# Fitting a minibinder to a helical face of a sigma factor

How do you cover a greasy patch when its rim carries both kinds of charge? This site, on a Sigma-70 family RNA polymerase sigma factor from Actinomycetes, has leucines, methionine and tryptophan lying between arginines and acidic residues. The 66-residue binder meets it with its second and third helices. All structures and binding effects here are computed predictions, not measurements.

Target: MTPPSRPQQRAELRGALRANSEALLAYFERRVSPREDAADLLGDTMLHVWRRRRDLPPGDATQQRMWLFTIAGRVLANHRRSSRRRLALTERLRTHLTDAGAVPDPTEANAVRDAVLRLPPRHREIVTLVHWDGFTLAEAAEVLGLNQSTARSRYAAARTKLKNALMEPSRT

Starting binder: MARRRLTERERRAREVLREAKRLFRQGRYREAFRLAYRFGRENGDSRTVPRMMYALYLLLEEAEED

Co-folded model of the target and the binder:
Amino acid sequence: MTPPSRPQQRAELRGALRANSEALLAYFERRVSPREDAADLLGDTMLHVWRRRRDLPPGDATQQRMWLFTIAGRVLANHRRSSRRRLALTERLRTHLTDAGAVPDPTEANAVRDAVLRLPPRHREIVTLVHWDGFTLAEAAEVLGLNQSTARSRYAAARTKLKNALMEPSRT
Amino acid sequence: MARRRLTERERRAREVLREAKRLFRQGRYREAFRLAYRFGRENGDSRTVPRMMYALYLLLEEAEED
């Protein structure tokens, strides 16, 4: 078996990144605050993609997209771990200083987003891949390393929790 | 017909890329990506930021072509 030539590998990598850069940016923008952090994560993803370029699945746009999003998921997980550390440190400093005013914005879009973000992580992951990033349930299962029956069951449960949360009367 | 507007925006885009290349060569990758993000958000449609980020990716490839 002869691997693709270096120009062909580079052309495929460029094609995969061009085809998916908008989706990757949107993936991060939907999951981080402030939005500028999404640029950091997309840049980090591109650097990791370059470092792992020999692992790009050849000749299959669907496999290439899933490979890119697996890398993006790792980048996001690392970011969340670091952010939790920074947030915990910042909270200790804030107990010695005045609280910075926060302005909540309880629109309908924020209510749906908040309900999704309150899902257990495993439910949230699969719901957001399907509904925010446009993966089929089968593709989302593969990105998450789940068998199809687990993915279907988890997705159904997550949809039920969201429906119940959005239909519940407002109560303090 | 839209030549002057295109030139002015194109000149700003080249200036942003020049600064981003400078930041890249200093190892300041995040600052380069954030510069591209800000430019695209202020001066473009929804595709401008991904396009600018892809342009920075091509700088990474260019650095590896020795």

Each variant is built on, and compared with, the best design so far. Mutated residues always belong to the binder.

## The end of helix 3 and the charges on helix 2

The first variant has leucine in place of Arg41, tryptophan in place of Leu60 and alanine in place of Glu65. Arg41 grazes target Glu36, Leu60 rests on target Leu47 and Trp50, and Glu65 pairs with target Arg10. The predicted interface is far worse. Trp60 keeps both neighbours, but the Arg10 salt bridge goes, along with some nearby hydrophobic packing; either loss could contribute.

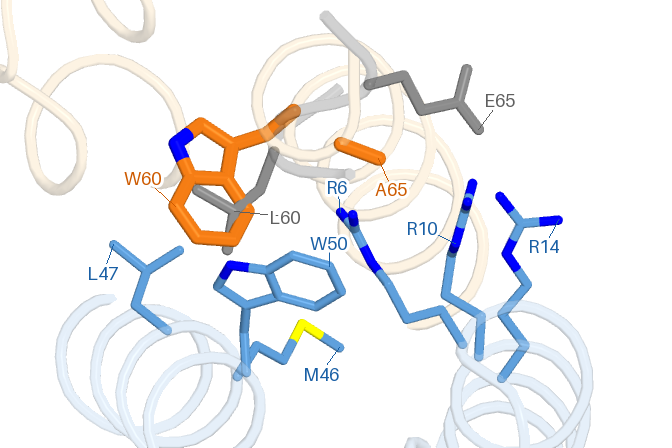
Trp60 and Ala65 near target Arg10, Leu47 and Trp50, with old side chains gray, new ones orange and target residues blue. These views use one predicted model apiece and draw its polar contacts as dashes; the text follows the consensus of the predictions, so the two can differ.

Next come asparagine in place of Tyr54, arginine in place of Glu61 and glutamine in place of Glu64. On the target, Tyr54 covers Arg14, Leu17 and Arg18, Glu61 forms a salt bridge with Arg14, and Glu64 touches Trp50. With these, we see looser predicted binding. Asn54 trades broad packing for a hydrogen bond to target Arg14, and Arg61 approaches target Arg10, probably repelling it.

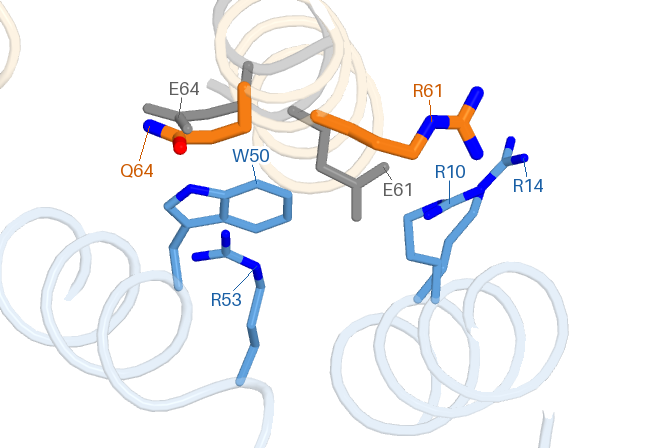
Arg61 and Gln64 with target Arg10, Arg14 and Trp50.

Take leucine in place of Arg34, isoleucine in place of Leu60 and tyrosine in place of Glu61. Arg34 pairs with target Asp37 and Asp40, while the other two flank target Trp50. The computed outcome is a steep decline, with no reliable docked arrangement. Removing salt bridges from both helices may be too much.

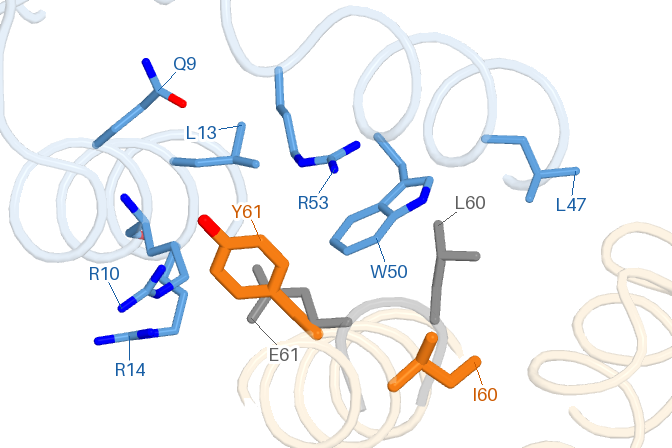
Ile60 and Tyr61 near target Arg14, Leu47 and Trp50.

Now try just glutamate in place of Arg41, which only brushes target Glu36. In silico, affinity declines. Glu41 makes no lasting contact, so the cost may be longer-range repulsion from this acidic region.

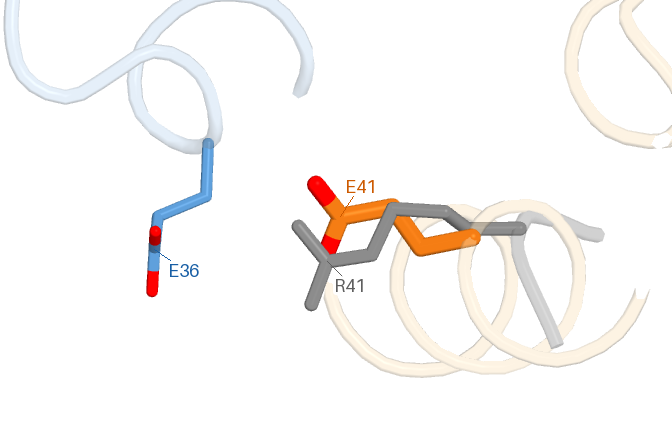
Glu41 and target Glu36.

Glutamine in place of Glu61 neutralizes the partner of target Arg14. This is predicted to weaken binding greatly. Gln61 still hydrogen-bonds to that arginine, but loses touch with target Arg10. Since the shape hardly changes, the charge probably matters.

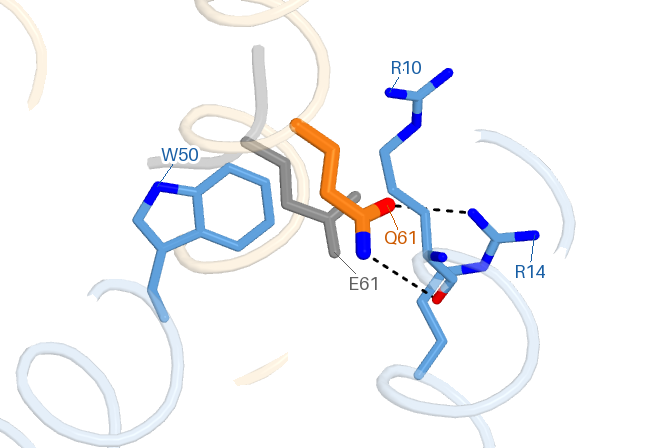
Gln61 with target Arg10, Arg14 and Trp50.

Tyrosine in place of Leu60 changes the side chain lying against target Leu47 and Trp50. It renders the binder more potent in the prediction, and is carried forward. The neighbours stay the same, but a flat ring may fit them better. Binder Ser46 also gains a hydrogen bond to target Glu22.

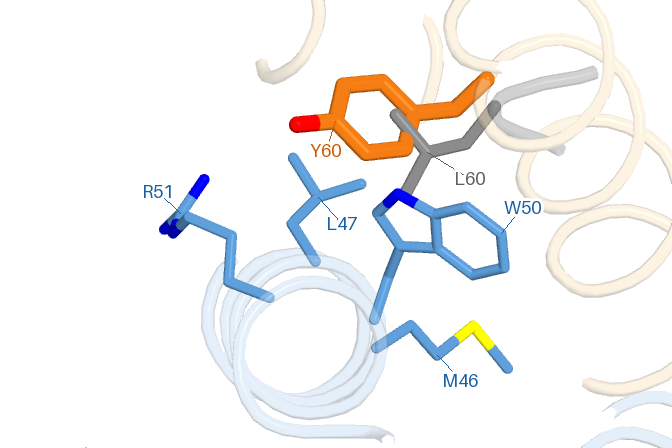
Tyr60 with target Leu47 and Trp50.

## The acidic rim and the middle of the site

Tyrosine in place of Arg30 replaces a salt-bridge partner of target Asp40. The modelled interface is far worse, and no dependable pose emerges. A neutral ring presumably cannot stand in for that charge pair.

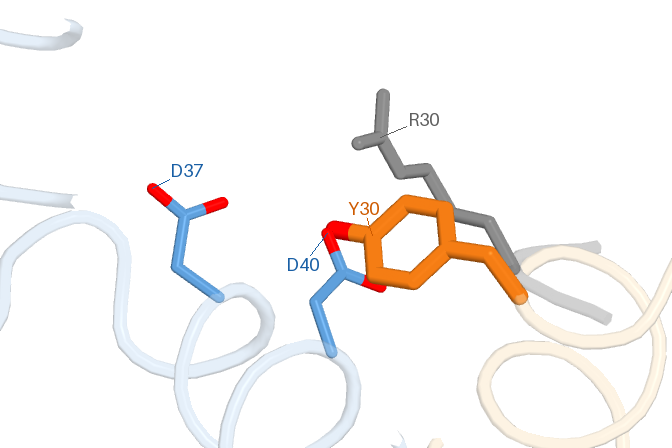
Tyr30, overlaid on the earlier pose, near target Asp37 and Asp40.

Consider asparagine in place of Arg47, alanine in place of Pro50 and lysine in place of Tyr60. On the target, Arg47 skims Glu22, Pro50 sits on Ser21, Glu22 and Leu25, and Tyr60 meets Leu47 and Trp50. We get much looser predicted binding. Ala50 no longer reaches target Leu25, and Lys60 brings a charge to hydrophobic neighbours, though neither effect is isolated here.

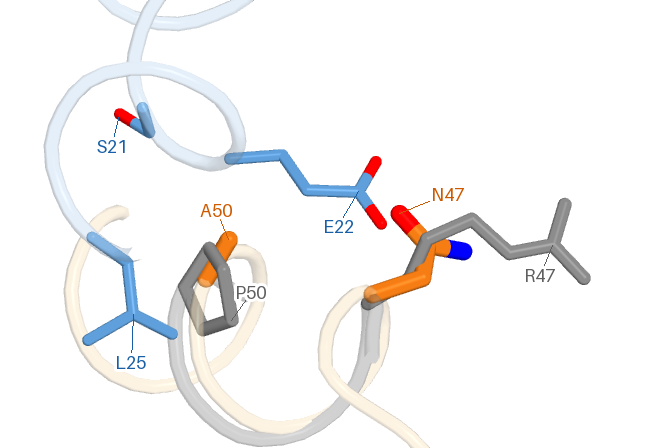
Asn47 and Ala50 near target Ser21, Glu22 and Leu25.

Another variant has tryptophan in place of Phe33, glutamate in place of Arg41 and valine in place of Glu64. Phe33 lies over target Ala39 and Gly43, Arg41 now pairs with target Glu29, and Glu64 touches target Trp50. The expected result is a decline in binding. Trp33 and Val64 keep their contacts, but Glu41 faces target Glu29, plausibly turning attraction into repulsion.

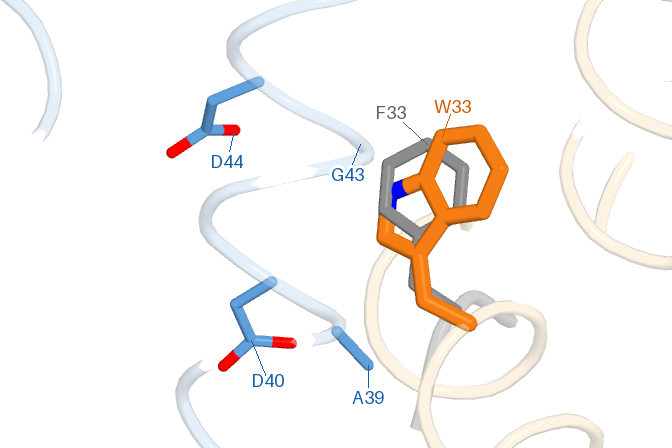
Trp33 with target Ala39, Asp40 and Gly43.

Next are leucine in place of Tyr37, phenylalanine in place of Ser46 and lysine in place of Glu65. The originals make polar contacts with target Glu29, Glu22 and Arg10, respectively, and Tyr37 also packs broadly. Computed affinity falls sharply, leaving no trustworthy pose. All three polar pairings become impossible, so the cost may be shared.

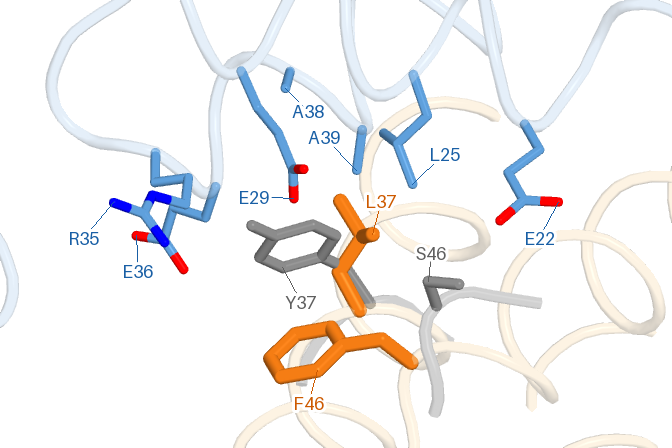
Leu37 and Phe46, overlaid on the earlier pose, near target Glu22, Leu25 and Glu29.

Try leucine in place of Phe24, lysine in place of Arg41 and glutamate in place of Leu58. Phe24 is off the interface, Arg41 pairs with target Glu29, and Leu58 leans on target Arg14. Together they weaken predicted binding. The replacements keep those contacts, while binder Ser46 loses its hydrogen bond and Pro50 some packing. The cause is unclear.

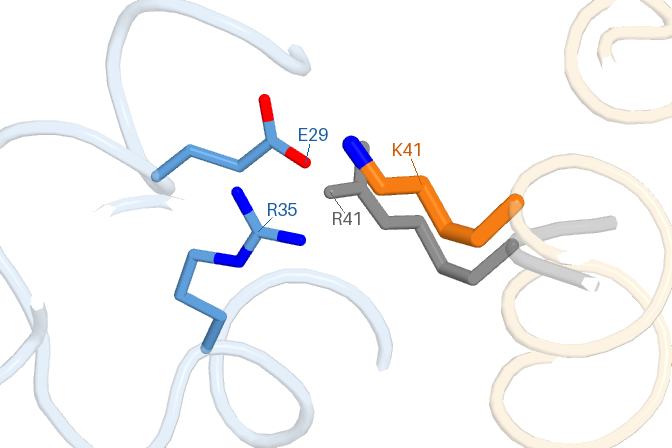
Lys41 with target Glu29 and Arg35.

## Around the target's Arg14 and Glu22

Phenylalanine in place of Glu61 swaps out the acid that pairs with target Arg14. It leaves the binder much less potent in the model. The ring still packs against target Arg10, Arg14 and Trp50, so, as with glutamine, the missing charge is the likely explanation.

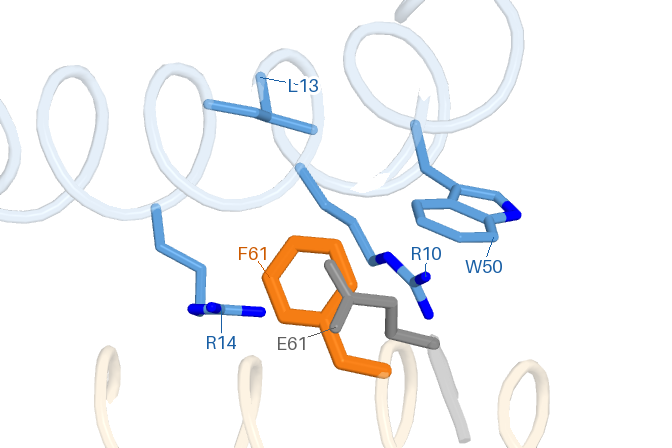
Phe61 with target Arg10, Arg14 and Trp50.

Alanine in place of Pro50, on its own, trims the residue touching target Ser21, Glu22 and Leu25. The predicted interface is about equally good, and the mutation is not kept. Only the Leu25 contact disappears, and it seems dispensable. That points to Asn47 or Lys60 in the earlier combination.

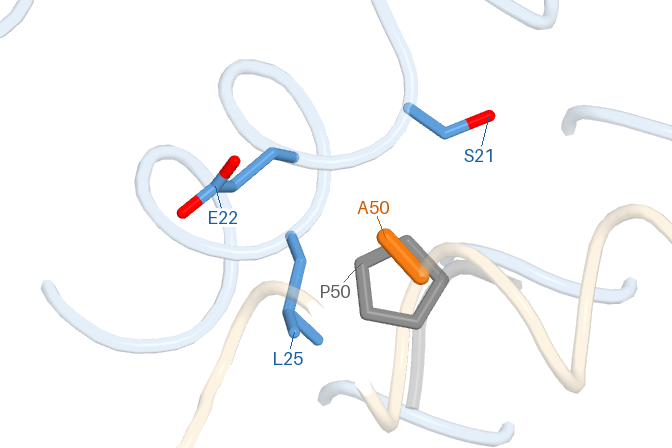
Ala50 with target Ser21, Glu22 and Leu25.

Now combine tyrosine in place of Phe33, arginine in place of Ser46 and phenylalanine in place of Tyr60. On the target, Phe33 covers Ala39 and Gly43, Ser46 hydrogen-bonds to Glu22, and Tyr60 meets Leu47 and Trp50. We see tighter predicted binding, and all three are carried forward. Both rings keep their neighbours, while Arg46 forms a salt bridge with target Glu22. That could explain the gain, but it is not tested alone.

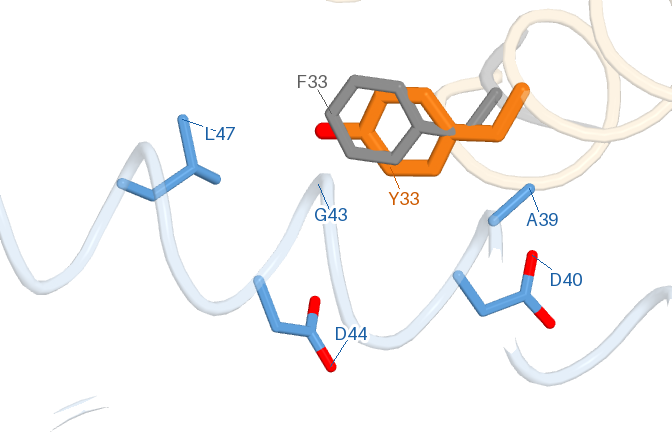
Tyr33 with target Ala39, Asp40 and Gly43.

On this background, alanine in place of Pro50 again alters the contact with target Ser21, Glu22 and Leu25. The computed outcome is essentially no change, so proline stays. Ala50 loses target Leu25, but binder Arg46 reaches it and pairs with target Glu29, perhaps compensating.

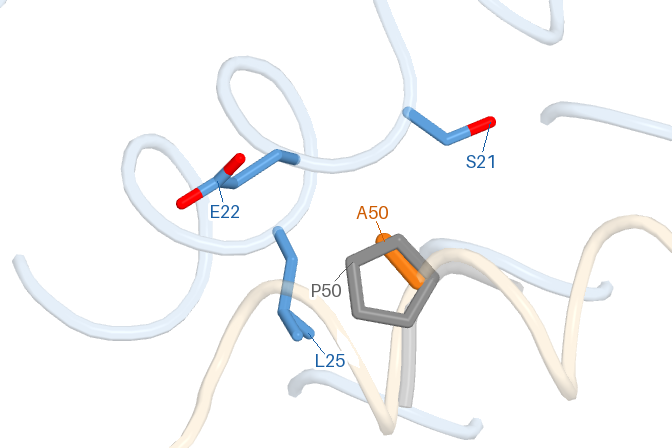
Ala50 beside target Ser21, Glu22 and Leu25.

## The aromatic side chains of both helices

Take tyrosine in place of Arg34, glutamate in place of Tyr37 and aspartate in place of Tyr54. On the target, Arg34 pairs with Asp37 and Asp40, Tyr37 spans Leu25, Glu29, Arg35, Glu36 and Ala39, and Tyr54 covers Arg14, Leu17 and Arg18. In silico, affinity drops steeply and the docking is uncertain. Losing salt bridges and two packing rings together may be responsible.

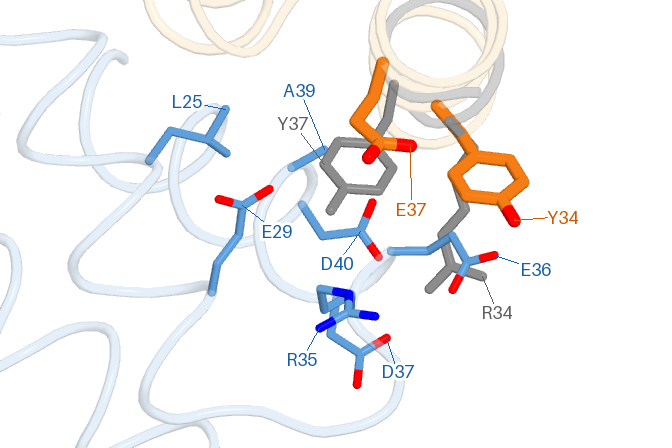
Tyr34 and Glu37, overlaid on the earlier pose, near target Glu36, Asp37 and Asp40.

Glutamate in place of Tyr37 returns, with alanine in place of Phe60 and valine in place of Glu65. Besides Tyr37's broad contact, this affects the ring on target Leu47 and Trp50 and the salt bridge to target Arg10. The set is predicted to weaken binding greatly, with no convincing pose. Alanine is probably too short to cover that patch, and valine cannot pair with arginine.

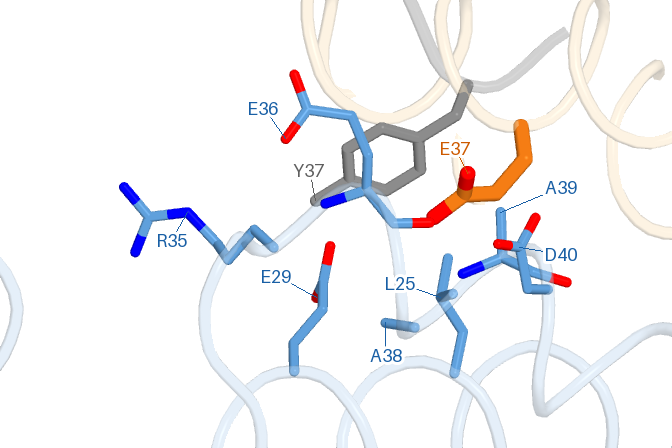
Glu37, overlaid on the earlier pose, near target Glu29, Arg35 and Glu36.

Next come arginine in place of Tyr29, glutamate in place of Tyr37 and alanine in place of Pro50. Tyr29 currently has no stable contact, Tyr37 hydrogen-bonds to target Glu29 amid its packing, and Pro50 reaches target Leu25. They render the binder more potent in the prediction, and all are kept. Arg29 lies against target Leu47, Glu37 touches only target Glu36 and Ala39, and binder Arg46 covers target Leu25 and Ala26. These contacts don't clearly explain the gain, but Glu37 is evidently tolerable, which casts suspicion on its earlier companions.

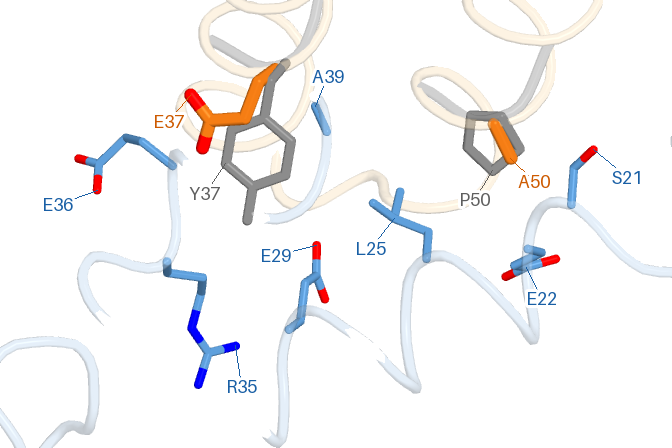
Glu37 and Ala50 near target Ser21, Glu22, Glu36 and Ala39.

Consider methionine in place of Arg47, glutamine in place of Tyr57 and leucine in place of Phe60. Arg47 now pairs with target Glu22, Tyr57 spans target Leu17, Met46 and Trp50, and Phe60 meets target Leu47 and Trp50. The predicted interface is far worse. The salt bridge vanishes, Gln57 and Leu60 both miss the tryptophan, and binder Glu61 loses packing on the target's arginines. The two rings may help hold this end in position.

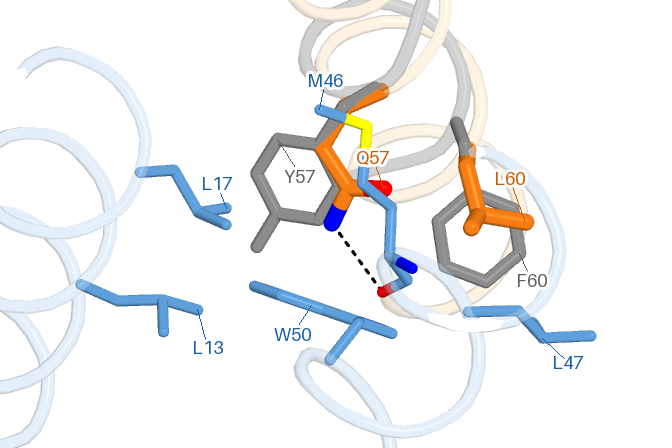
Gln57 and Leu60 near target Leu17, Leu47 and Trp50.

## What this target wants

The best design overall carries Arg29, Tyr33, Glu37, Arg46, Ala50 and Phe60, and is predicted to bind far better than the start.

Final binder: MARRRLTERERRAREVLREAKRLFRQGRRREAYRLAERFGRENGDRRTVARMMYALYLLFEEAEED

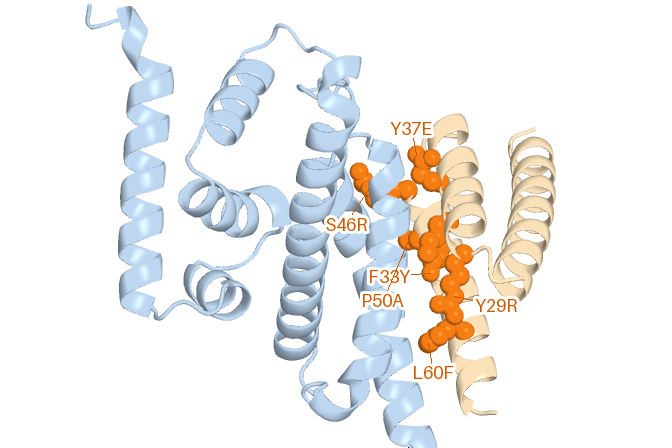
The final complex, target pale blue and binder pale orange, with changed side chains as orange spheres.

The predictions favor a hydrophobic centre with matched charges around it. Binder position 60 does well with tyrosine or phenylalanine against target Leu47 and Trp50. Binder Met53, Tyr54 and Tyr57 cover the neighbouring patch around target Leu17, Leu42 and Met46, and a ring at 33 lies over target Ala39 and Gly43.

At the basic end, keep binder Glu61 for target Arg14 and, less certainly, Glu65 for target Arg10. Along the acidic rim, the models favor binder Arg30 facing target Asp40, supported by arginines at 34, 41, 46 and 47. Position 50 accepts proline or alanine, and 37 can give up its ring in a suitable background.

The clearest things to avoid, from single mutations, are neutralizing Glu61, replacing Arg30 with tyrosine and putting an acid at 41. Shrinking the rings at 54, 57 and 60 also looks risky, although that evidence comes mostly from combinations.